# Reading a minibinder interface on a DUF6915 family protein

The surface this binder covers has two parts: a stretch of strands presenting leucine, serine and glycine, and a neighboring helical region bearing acidic side chains, a valine and a histidine. It belongs to a DUF6915 family protein from Alphaproteobacteria.

Target sequence: MAHCYYHAVSSARKWGGDPVEYQHLHDWFDESKMLLADFRHRALRHHAEGIWKLQQNFGTTLLLSTGRIVPVRLIGEQHVLEDLGRIPSFADWALRIQPERWMAPPSRIREVEVA

Starting minibinder, 92 residues: SIIKEVKRLASRMADVLKKNPDDPVNRISIKILRKLLKSKSAADIFKSFVKAYNLLLAGAGKTSDKEYKVALRQMKDLAAEFQKYVKDLSSQ

Folding the sequences together gives this model.
Amino acid sequence: MAHCYYHAVSSARKWGGDPVEYQHLHDWFDESKMLLADFRHRALRHHAEGIWKLQQNFGTTLLLSTGRIVPVRLIGEQHVLEDLGRIPSFADWALRIQPERWMAPPSRIREVEVA
Amino acid sequence: SIIKEVKRLASRMADVLKKNPDDPVNRISIKILRKLLKSKSAADIFKSFVKAYNLLLAGAGKTSDKEYKVALRQMKDLAAEFQKYVKDLSSQ
Repeated sequence: MAHCYYHAVSSARKWGGDPVEYQHLHDWFDESKMLLADFRHRALRHHAEGIWKLQQNFGTTLLLSTGRIVPVRLIGEQHVLEDLGRIPSFADWALRIQPERWMAPPSRIREVEVA
Repeated sequence: SIIKEVKRLASRMADVLKKNPDDPVNRISIKILRKLLKSKSAADIFKSFVKAYNLLLAGAGKTSDKEYKVALRQMKDLAAEFQKYVKDLSSQ
């Protein structure tokens, strides 16, 4: 909770405006805490594809009360870099998961055409 | 005029937010919108309008209120138009 507002303060230091103007973007990254109570929740959104999805949800630009326009990509990169020290891909996260039999349908099901 | 449109939309959004007046984001946003409605300066109105818009985006994902979402979308569109208006004034 304090960490989420920290990102908004950091954004305001970099690009101006009031920290509250960035809060929606930073909150979005951390919503996955509701799904998993440890740092692995970040596998859902803390990656390059998550930054792309952020832009799909909120647009590519943020208009600040100062009149400045900030690329949302930069704010997303800032968040992920501040949490992880790097910007992984989704695959970087997912390849740490052991494959399990239930993750894929049986091969007989794959051979049946569905109209 | 665009200032009249901005104030009308600000008043409409304030009414929507008063449905849940104890919500901390709504309380702060209502104060910002009230300040906007009293202001005579286009630059100050712009600052308040955009600040309120950005603050209310944090609530948009947490509400099912259709009036909230519609008003917020209208604020987004009007903010872009208003920015051009304020920039044109400063270049005269």

The binder lays helix 3 across both parts, from target L63, L64, S65 and G67 to target D18, V20, E21 and H24, with support from helix 4. Nothing here is measured at the bench; all structures and effects on binding are a model's predictions. Each variant is made from, and compared with, the best design so far, called the parent sequence. Swaps always refer to the binder.

## Q83R

Problem: Binder Q83, on helix 4, rests against target L63 and hydrogen-bonds to the backbone of G67. What does arginine do here?

Solution: The swap is expected to enhance affinity, and it joins the parent sequence. R83 keeps those contacts and also reaches target I69. Its longer chain probably covers more nonpolar surface while its tip still donates a hydrogen bond.

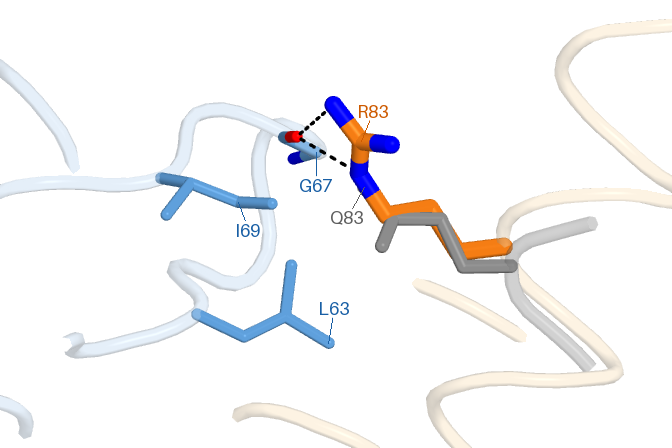
Q83R beside target L63, G67 and I69, with the old side chain gray, the new one orange and target residues blue. Here and below, any dashes link polar atoms that lie close in one sampled model; a bond that most other predictions lack is treated as absent in the text.

## G61F

Problem: Binder G61 lies in a loop, with no lasting target contact. Does an aromatic ring there make a difference?

Solution: Predicted affinity is essentially unchanged, so the parent sequence keeps glycine. F61 does lie against target N57 and F58, but the added packing may only repay the loss of glycine's backbone freedom.

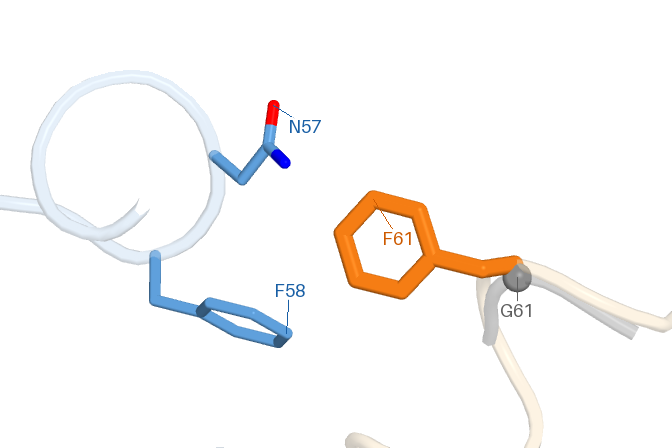
G61F with target N57 and F58.

## V25Y

Problem: Binder V25, on helix 2, has no regular partner on the target. What follows from a larger tyrosine?

Solution: The swap is computed to be about neutral and is left behind. Y25 only grazes target Q23 and D27, presumably too lightly to matter.

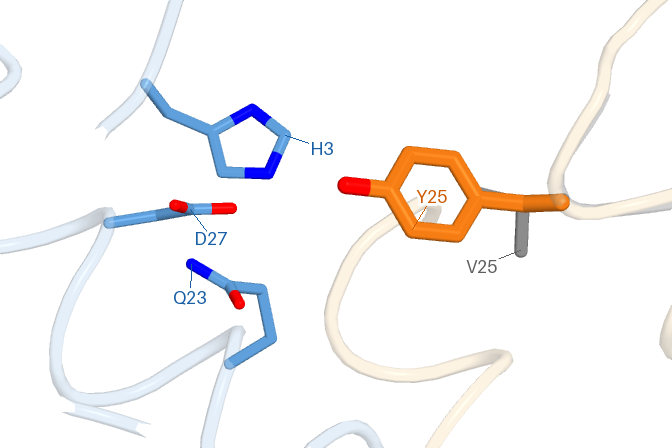
V25Y with target H3, Q23 and D27.

## K4R, R34E and A58T

Problem: Binder K4 on helix 1 and R34 on helix 2 make no sustained target contact, while A58 on helix 3 brushes target H24. How does changing them together play out?

Solution: It is expected to reduce affinity sharply, and no reliable bound arrangement emerges. Threonine might crowd target H24, or the charge reversal might disturb the binder itself; the swaps cannot be separated.

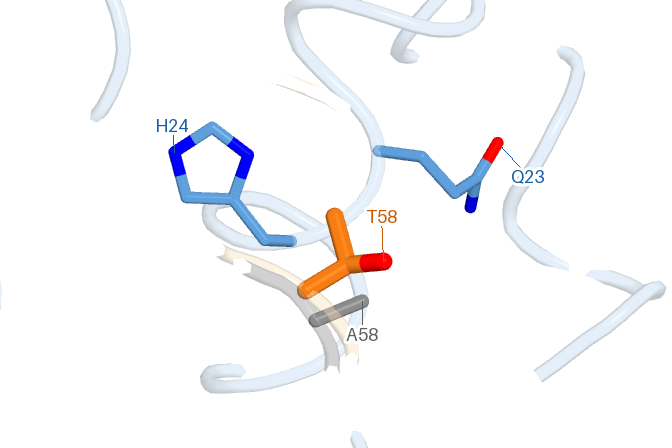
A58T near target Q23 and H24, with the variant overlaid on the parent's pose.

## K51D

Problem: Binder K51, on helix 3, lies against target D18 and V20 and forms a salt bridge with D18. What if it becomes aspartate?

Solution: The swap is computed to be strongly unfavorable. The binder can no longer be placed with confidence. A likely reason is that a short, negative side chain gives up the salt bridge and repels target D18 and nearby E21.

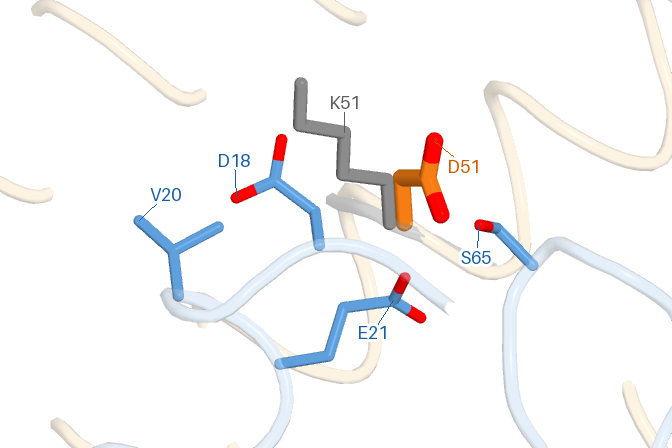
K51D overlaid on the parent's pose, with target D18, V20, E21 and S65.

## L57F

Problem: Binder L57, on helix 3, leans on target H24. How does phenylalanine compare?

Solution: A large reduction in affinity is expected. F57 still meets target H24 and adds F58, so the contacts alone do not explain the result. The rigid ring may fit this space awkwardly.

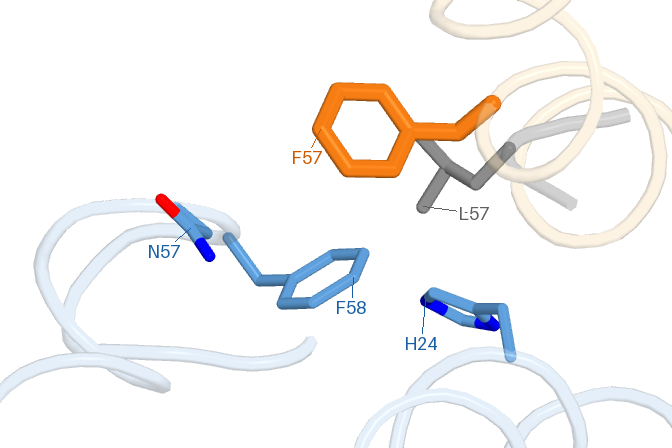
L57F with target H24, N57 and F58.

## V50L

Problem: Binder V50, on helix 3, nestles against target L63, L64 and S65. What comes of leucine, also nonpolar and one carbon larger?

Solution: This is computed to be highly unfavorable, leaving the binding mode uncertain. Valine probably fits the strand closely, and leucine's extra reach may hold the helix away.

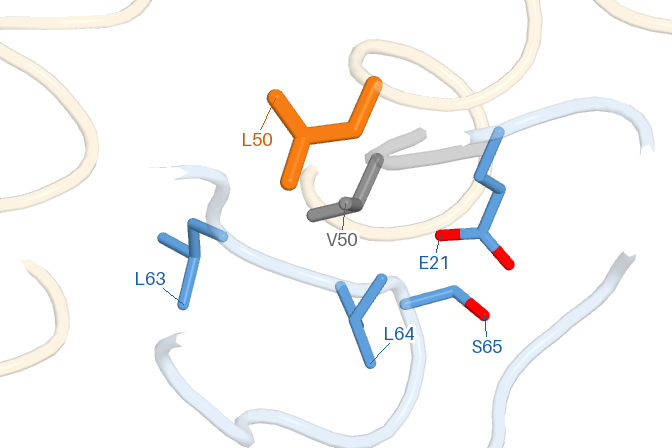
V50L with target E21, L63, L64 and S65.

## L55V, L57Q and G61F

Problem: On helix 3, binder L55 touches target V20 and binder L57 touches target H24; loop residue G61 has no stable partner. What do valine, glutamine and phenylalanine do together?

Solution: The combination is expected to enhance affinity, and all three swaps enter the parent sequence. V55 still meets target V20, Q57 lies against target H24 and hydrogen-bonds to it, and F61 covers target N57 and F58.

Glutamine plausibly suits histidine, whose ring offers polar nitrogens as well as a flat face. G61F was neutral alone, so the gain seems to need at least one of the other swaps, but none can take individual credit.

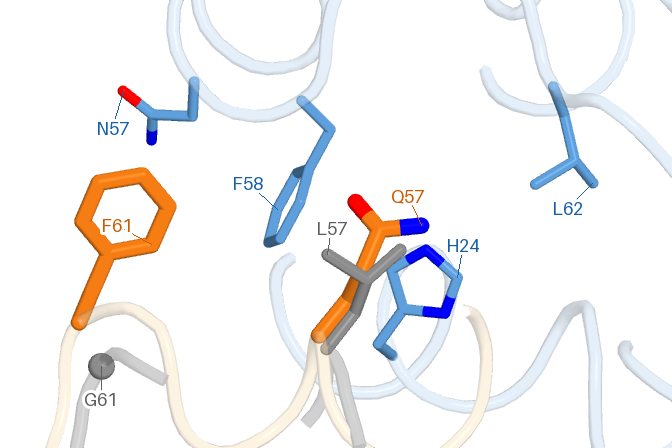
L57Q and G61F with target H24, N57, F58 and L62.

## V50N

Problem: In the new parent sequence, binder V50 still sits on target L63, L64 and S65. What about asparagine, similar in size but polar?

Solution: Affinity is expected to fall steeply, and the model finds no dependable placement. Burying an amide here probably strips away its water without supplying replacement hydrogen bonds.

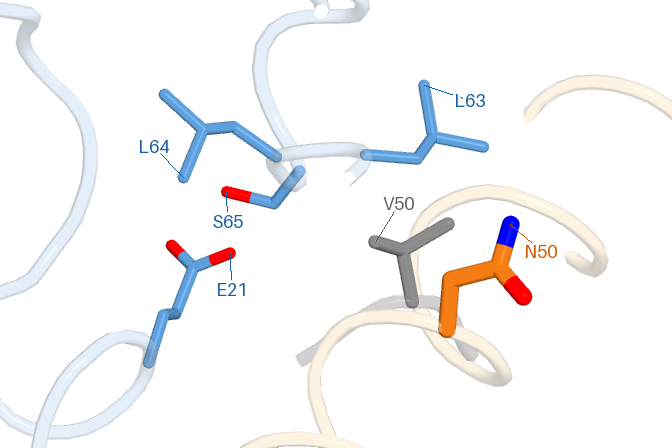
V50N with target E21, L63, L64 and S65.

## R83E

Problem: Binder R83 stretches over target L63 and I69 and hydrogen-bonds to the G67 backbone. How does glutamate fare?

Solution: The computed effect is very unfavorable. E83 merely skims target L63 and G67, and binder F46 loses target G67, although binder A58 settles against target H24. Glutamate is shorter and cannot donate a hydrogen bond to a backbone carbonyl, which probably loosens this end of the interface.

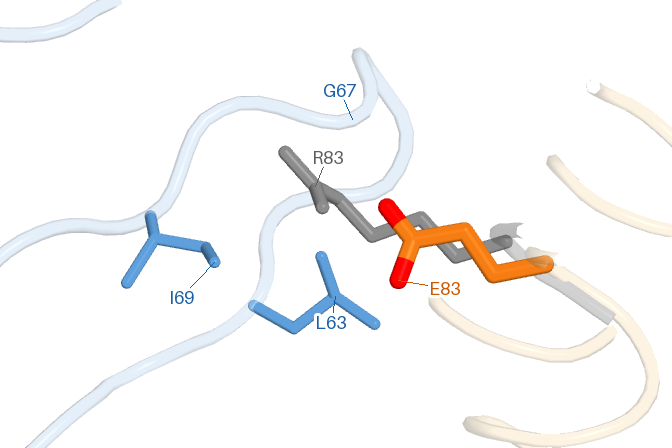
R83E with target L63, G67 and I69.

## N54A, Q57E and K62N

Problem: Binder N54, on helix 3, hydrogen-bonds to target E21 and the L63 backbone, and through its own backbone to H24. Binder Q57 also bonds to target H24, and loop residue K62 forms a salt bridge with target E31. What happens when all are swapped?

Solution: The variant is expected to reduce affinity greatly and has no well-defined bound position. Lost polar bonds and added negative charge near an acidic surface could each contribute.

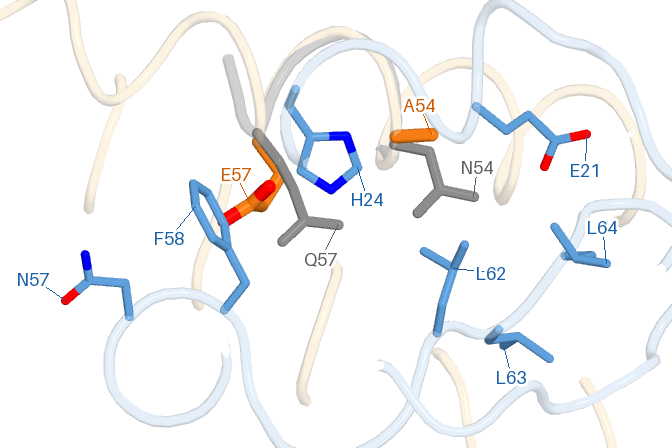
N54A and Q57E overlaid on the parent's pose, with target residues including E21, H24 and L63.

## K62D

Problem: Binder K62 pairs its charge with target E31. What is the effect of aspartate alone?

Solution: It is computed to be unfavorable, though not drastically so. D62 holds no consistent target contact, while binder K51 gains contact with target E21. The lost salt bridge is the likely cost, perhaps softened because a loop can turn the acid away.

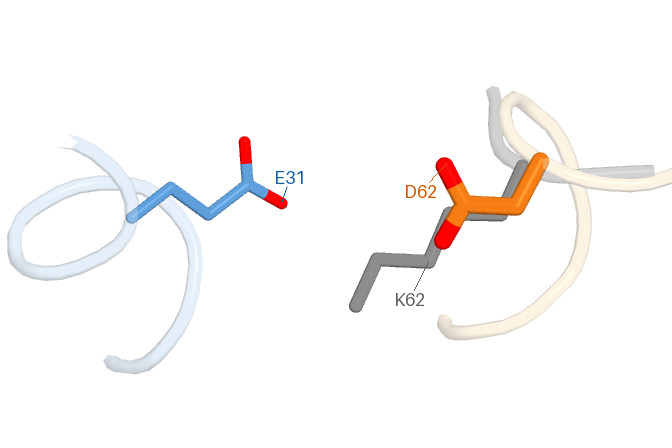
K62D with target E31.

## F46V, N54S and A58T

Problem: Along helix 3, binder F46 covers target L63 and G67, N54 bonds to target E21, H24 and L63, and A58 just reaches target H24. What do valine, serine and threonine bring?

Solution: A severe drop in affinity is expected. The binder shifts: V46 scarcely meets target L63, and S54 and T58 have no lasting contacts. Binder K47 also loses target S65, and binder V50 loses target L63 and L64. The smaller side chains may leave the helix poorly seated, though threonine could share the blame.

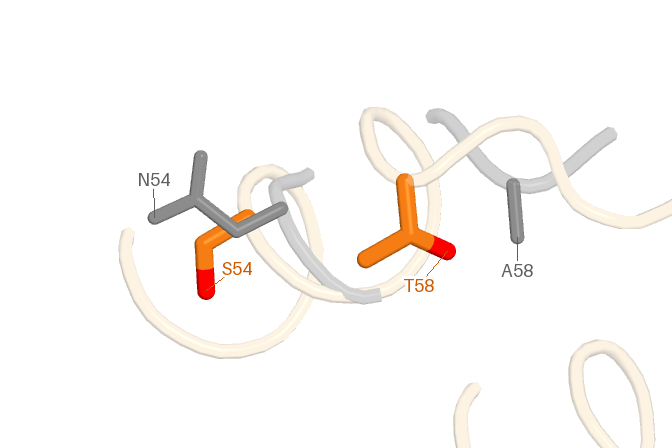
N54S and A58T, with the parent binder overlaid on the variant's pose and no target residues drawn.

## V50S, K62E and R83N

Problem: Binder V50 contacts target L63 through S65, K62 pairs with target E31, and R83 meets target L63, G67 and I69. How do serine, glutamate and asparagine compare?

Solution: Together they are computed to be deeply unfavorable, with no trustworthy docking. Each position has already proved sensitive to a single swap, so lost packing and charge repulsion may be adding up.

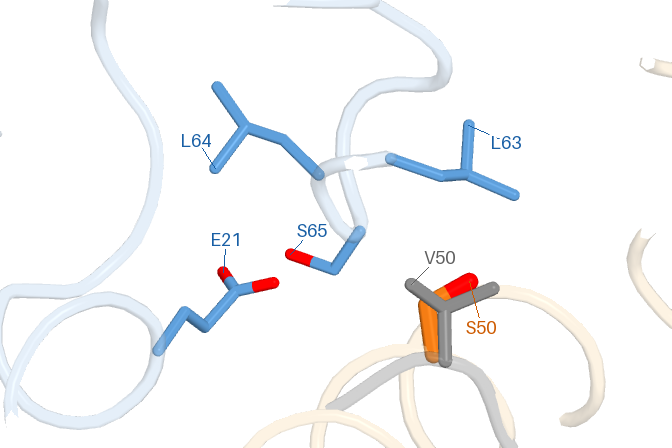
V50S overlaid on the parent's pose, with target E21, L63, L64 and S65.

## V50K

Problem: Binder V50 touches target L63, L64 and S65, with the acidic E21 nearby. What does lysine do in this setting?

Solution: It is expected to reduce affinity substantially, and the binder's position becomes unclear. Any attraction to target E21 is probably outweighed by forcing a long, charged chain into a snug site.

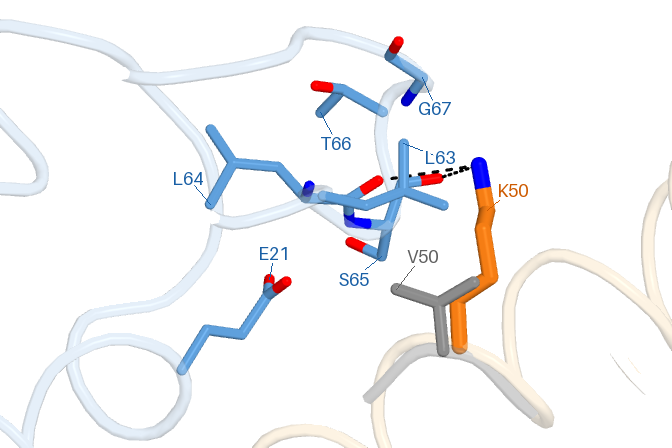
V50K with target E21 and L63 through G67.

## K47S, N54H and R83L

Problem: Binder K47, on helix 3, rests on target S65. Binder N54 bonds to target E21, H24 and L63, and binder R83 spans target L63, G67 and I69. What results from serine, histidine and leucine?

Solution: The set is computed to be markedly unfavorable. S47 hardly reaches target S65. H54 touches target E21, H24 and L62 but hydrogen-bonds only to the L63 backbone. L83 retains just target L63, and binder F61 loses target N57. The remaining packing apparently cannot replace the missing hydrogen bonds, though no swap is isolated.

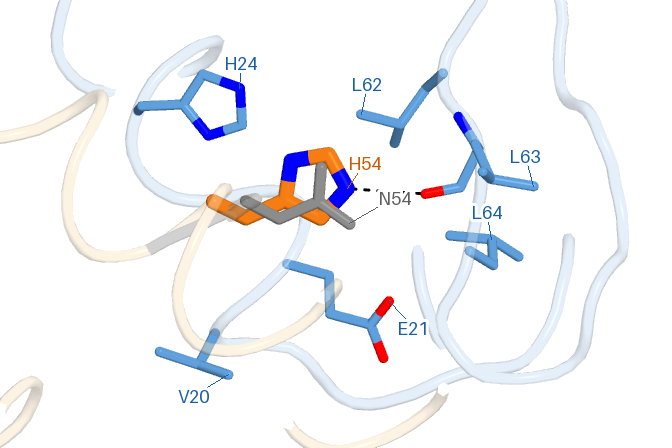
N54H with target V20, E21, H24 and L62 through L64.

## N54H, F61I and R83N

Problem: Binder N54 links target E21, H24 and L63; binder F61 lies on target N57 and F58; binder R83 engages target L63, G67 and I69. How does histidine fare alongside isoleucine and asparagine?

Solution: Much lower affinity is expected, and no convincing complex is predicted. Histidine may distort the central hydrogen bonds while the smaller flanking residues lose reach, but their shares are unknown.

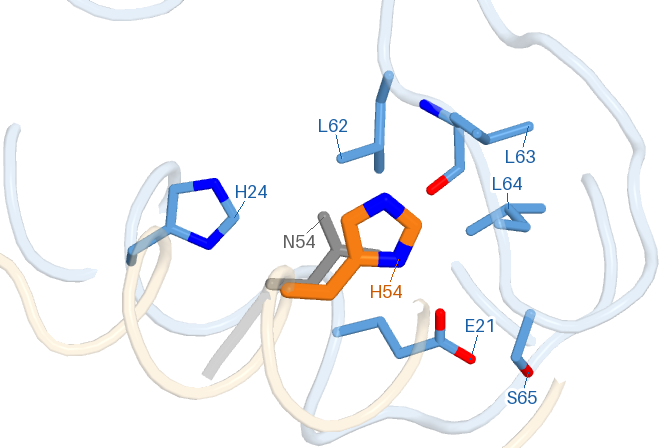
N54H overlaid on the parent's pose, with target E21, H24 and L62 through S65.

## A58T, A60K and A71L

Problem: Binder A58 lightly touches target H24, while A60 on helix 3 and A71 on helix 4 have no persistent target contact. What happens when these alanines grow?

Solution: The change is computed to be strongly unfavorable, with no settled binding mode. The old contacts offer little explanation. Every variant carrying A58T fares poorly, hinting at crowding or helix strain, but it always comes with other swaps.

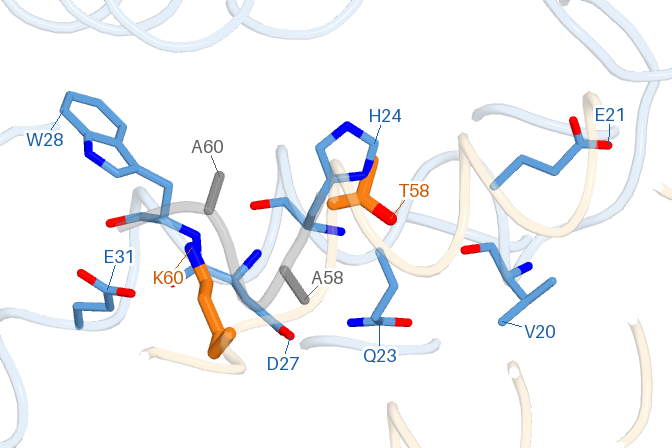
A58T and A60K overlaid on the parent's pose, with target residues including H24, D27, W28 and E31.

## N54T

Problem: Binder N54 lies against target E21 and hydrogen-bonds with E21, H24 and the L63 backbone. What does threonine, another small polar residue, do by itself?

Solution: The swap is expected to reduce affinity sharply, and the binder cannot be reliably positioned. Threonine's hydroxyl probably cannot span from target E21 to the strand as asparagine's amide does. A need for that geometry also fits the variants carrying alanine, serine or histidine here.

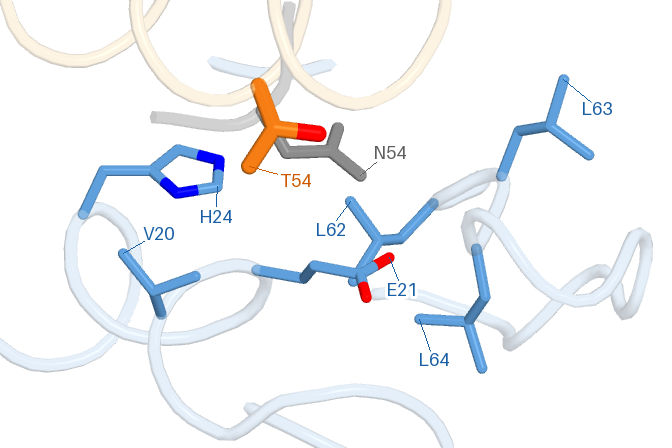
N54T overlaid on the parent's pose, with target V20, E21, H24 and L62 through L64.

## The resulting design

The best design overall carries Q83R, L55V, L57Q and G61F. It is computed to be far more favorable than the start, and its interface is predicted with confidence.

Final sequence: SIIKEVKRLASRMADVLKKNPDDPVNRISIKILRKLLKSKSAADIFKSFVKAYNVLQAGAFKTSDKEYKVALRQMKDLAAEFRKYVKDLSSQ

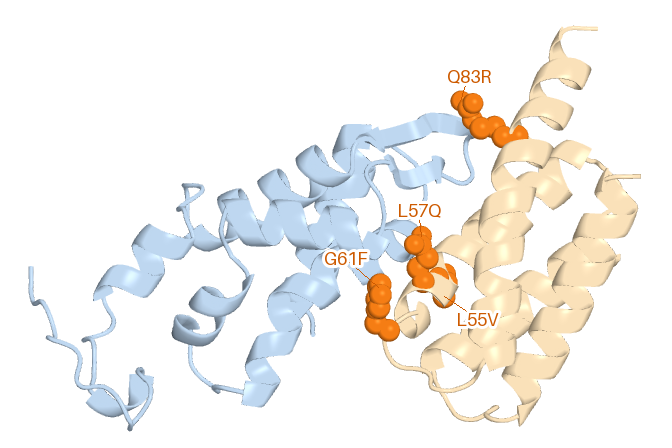
The final complex, with the target pale blue, the binder pale orange and side chains that differ from the start as orange spheres.

## What this target wants from a binder

At the center of binder helix 3, the predictions favor a precise fit. Position 50 calls for compact, nonpolar valine against target L63 through S65, and position 54 for asparagine, bridging target E21 and the L63 backbone.

Around that center they favor long, positive side chains: K51 for target D18, K62 for target E31, and R83 to cover target L63 and I69 while bonding to the G67 backbone. Binder V55, Q57 and F61 are favored as a group against the target's helices. Binder F46 and K47 add packing at the strand end, though neither is tested alone.

The predictions argue against acids at binder positions 51, 62 and 83, larger or polar residues at 50, and phenylalanine at 57. Even conservative swaps such as V50L and N54T are computed to be costly, which suggests that the center of this site needs the matching shape as well as the matching chemistry.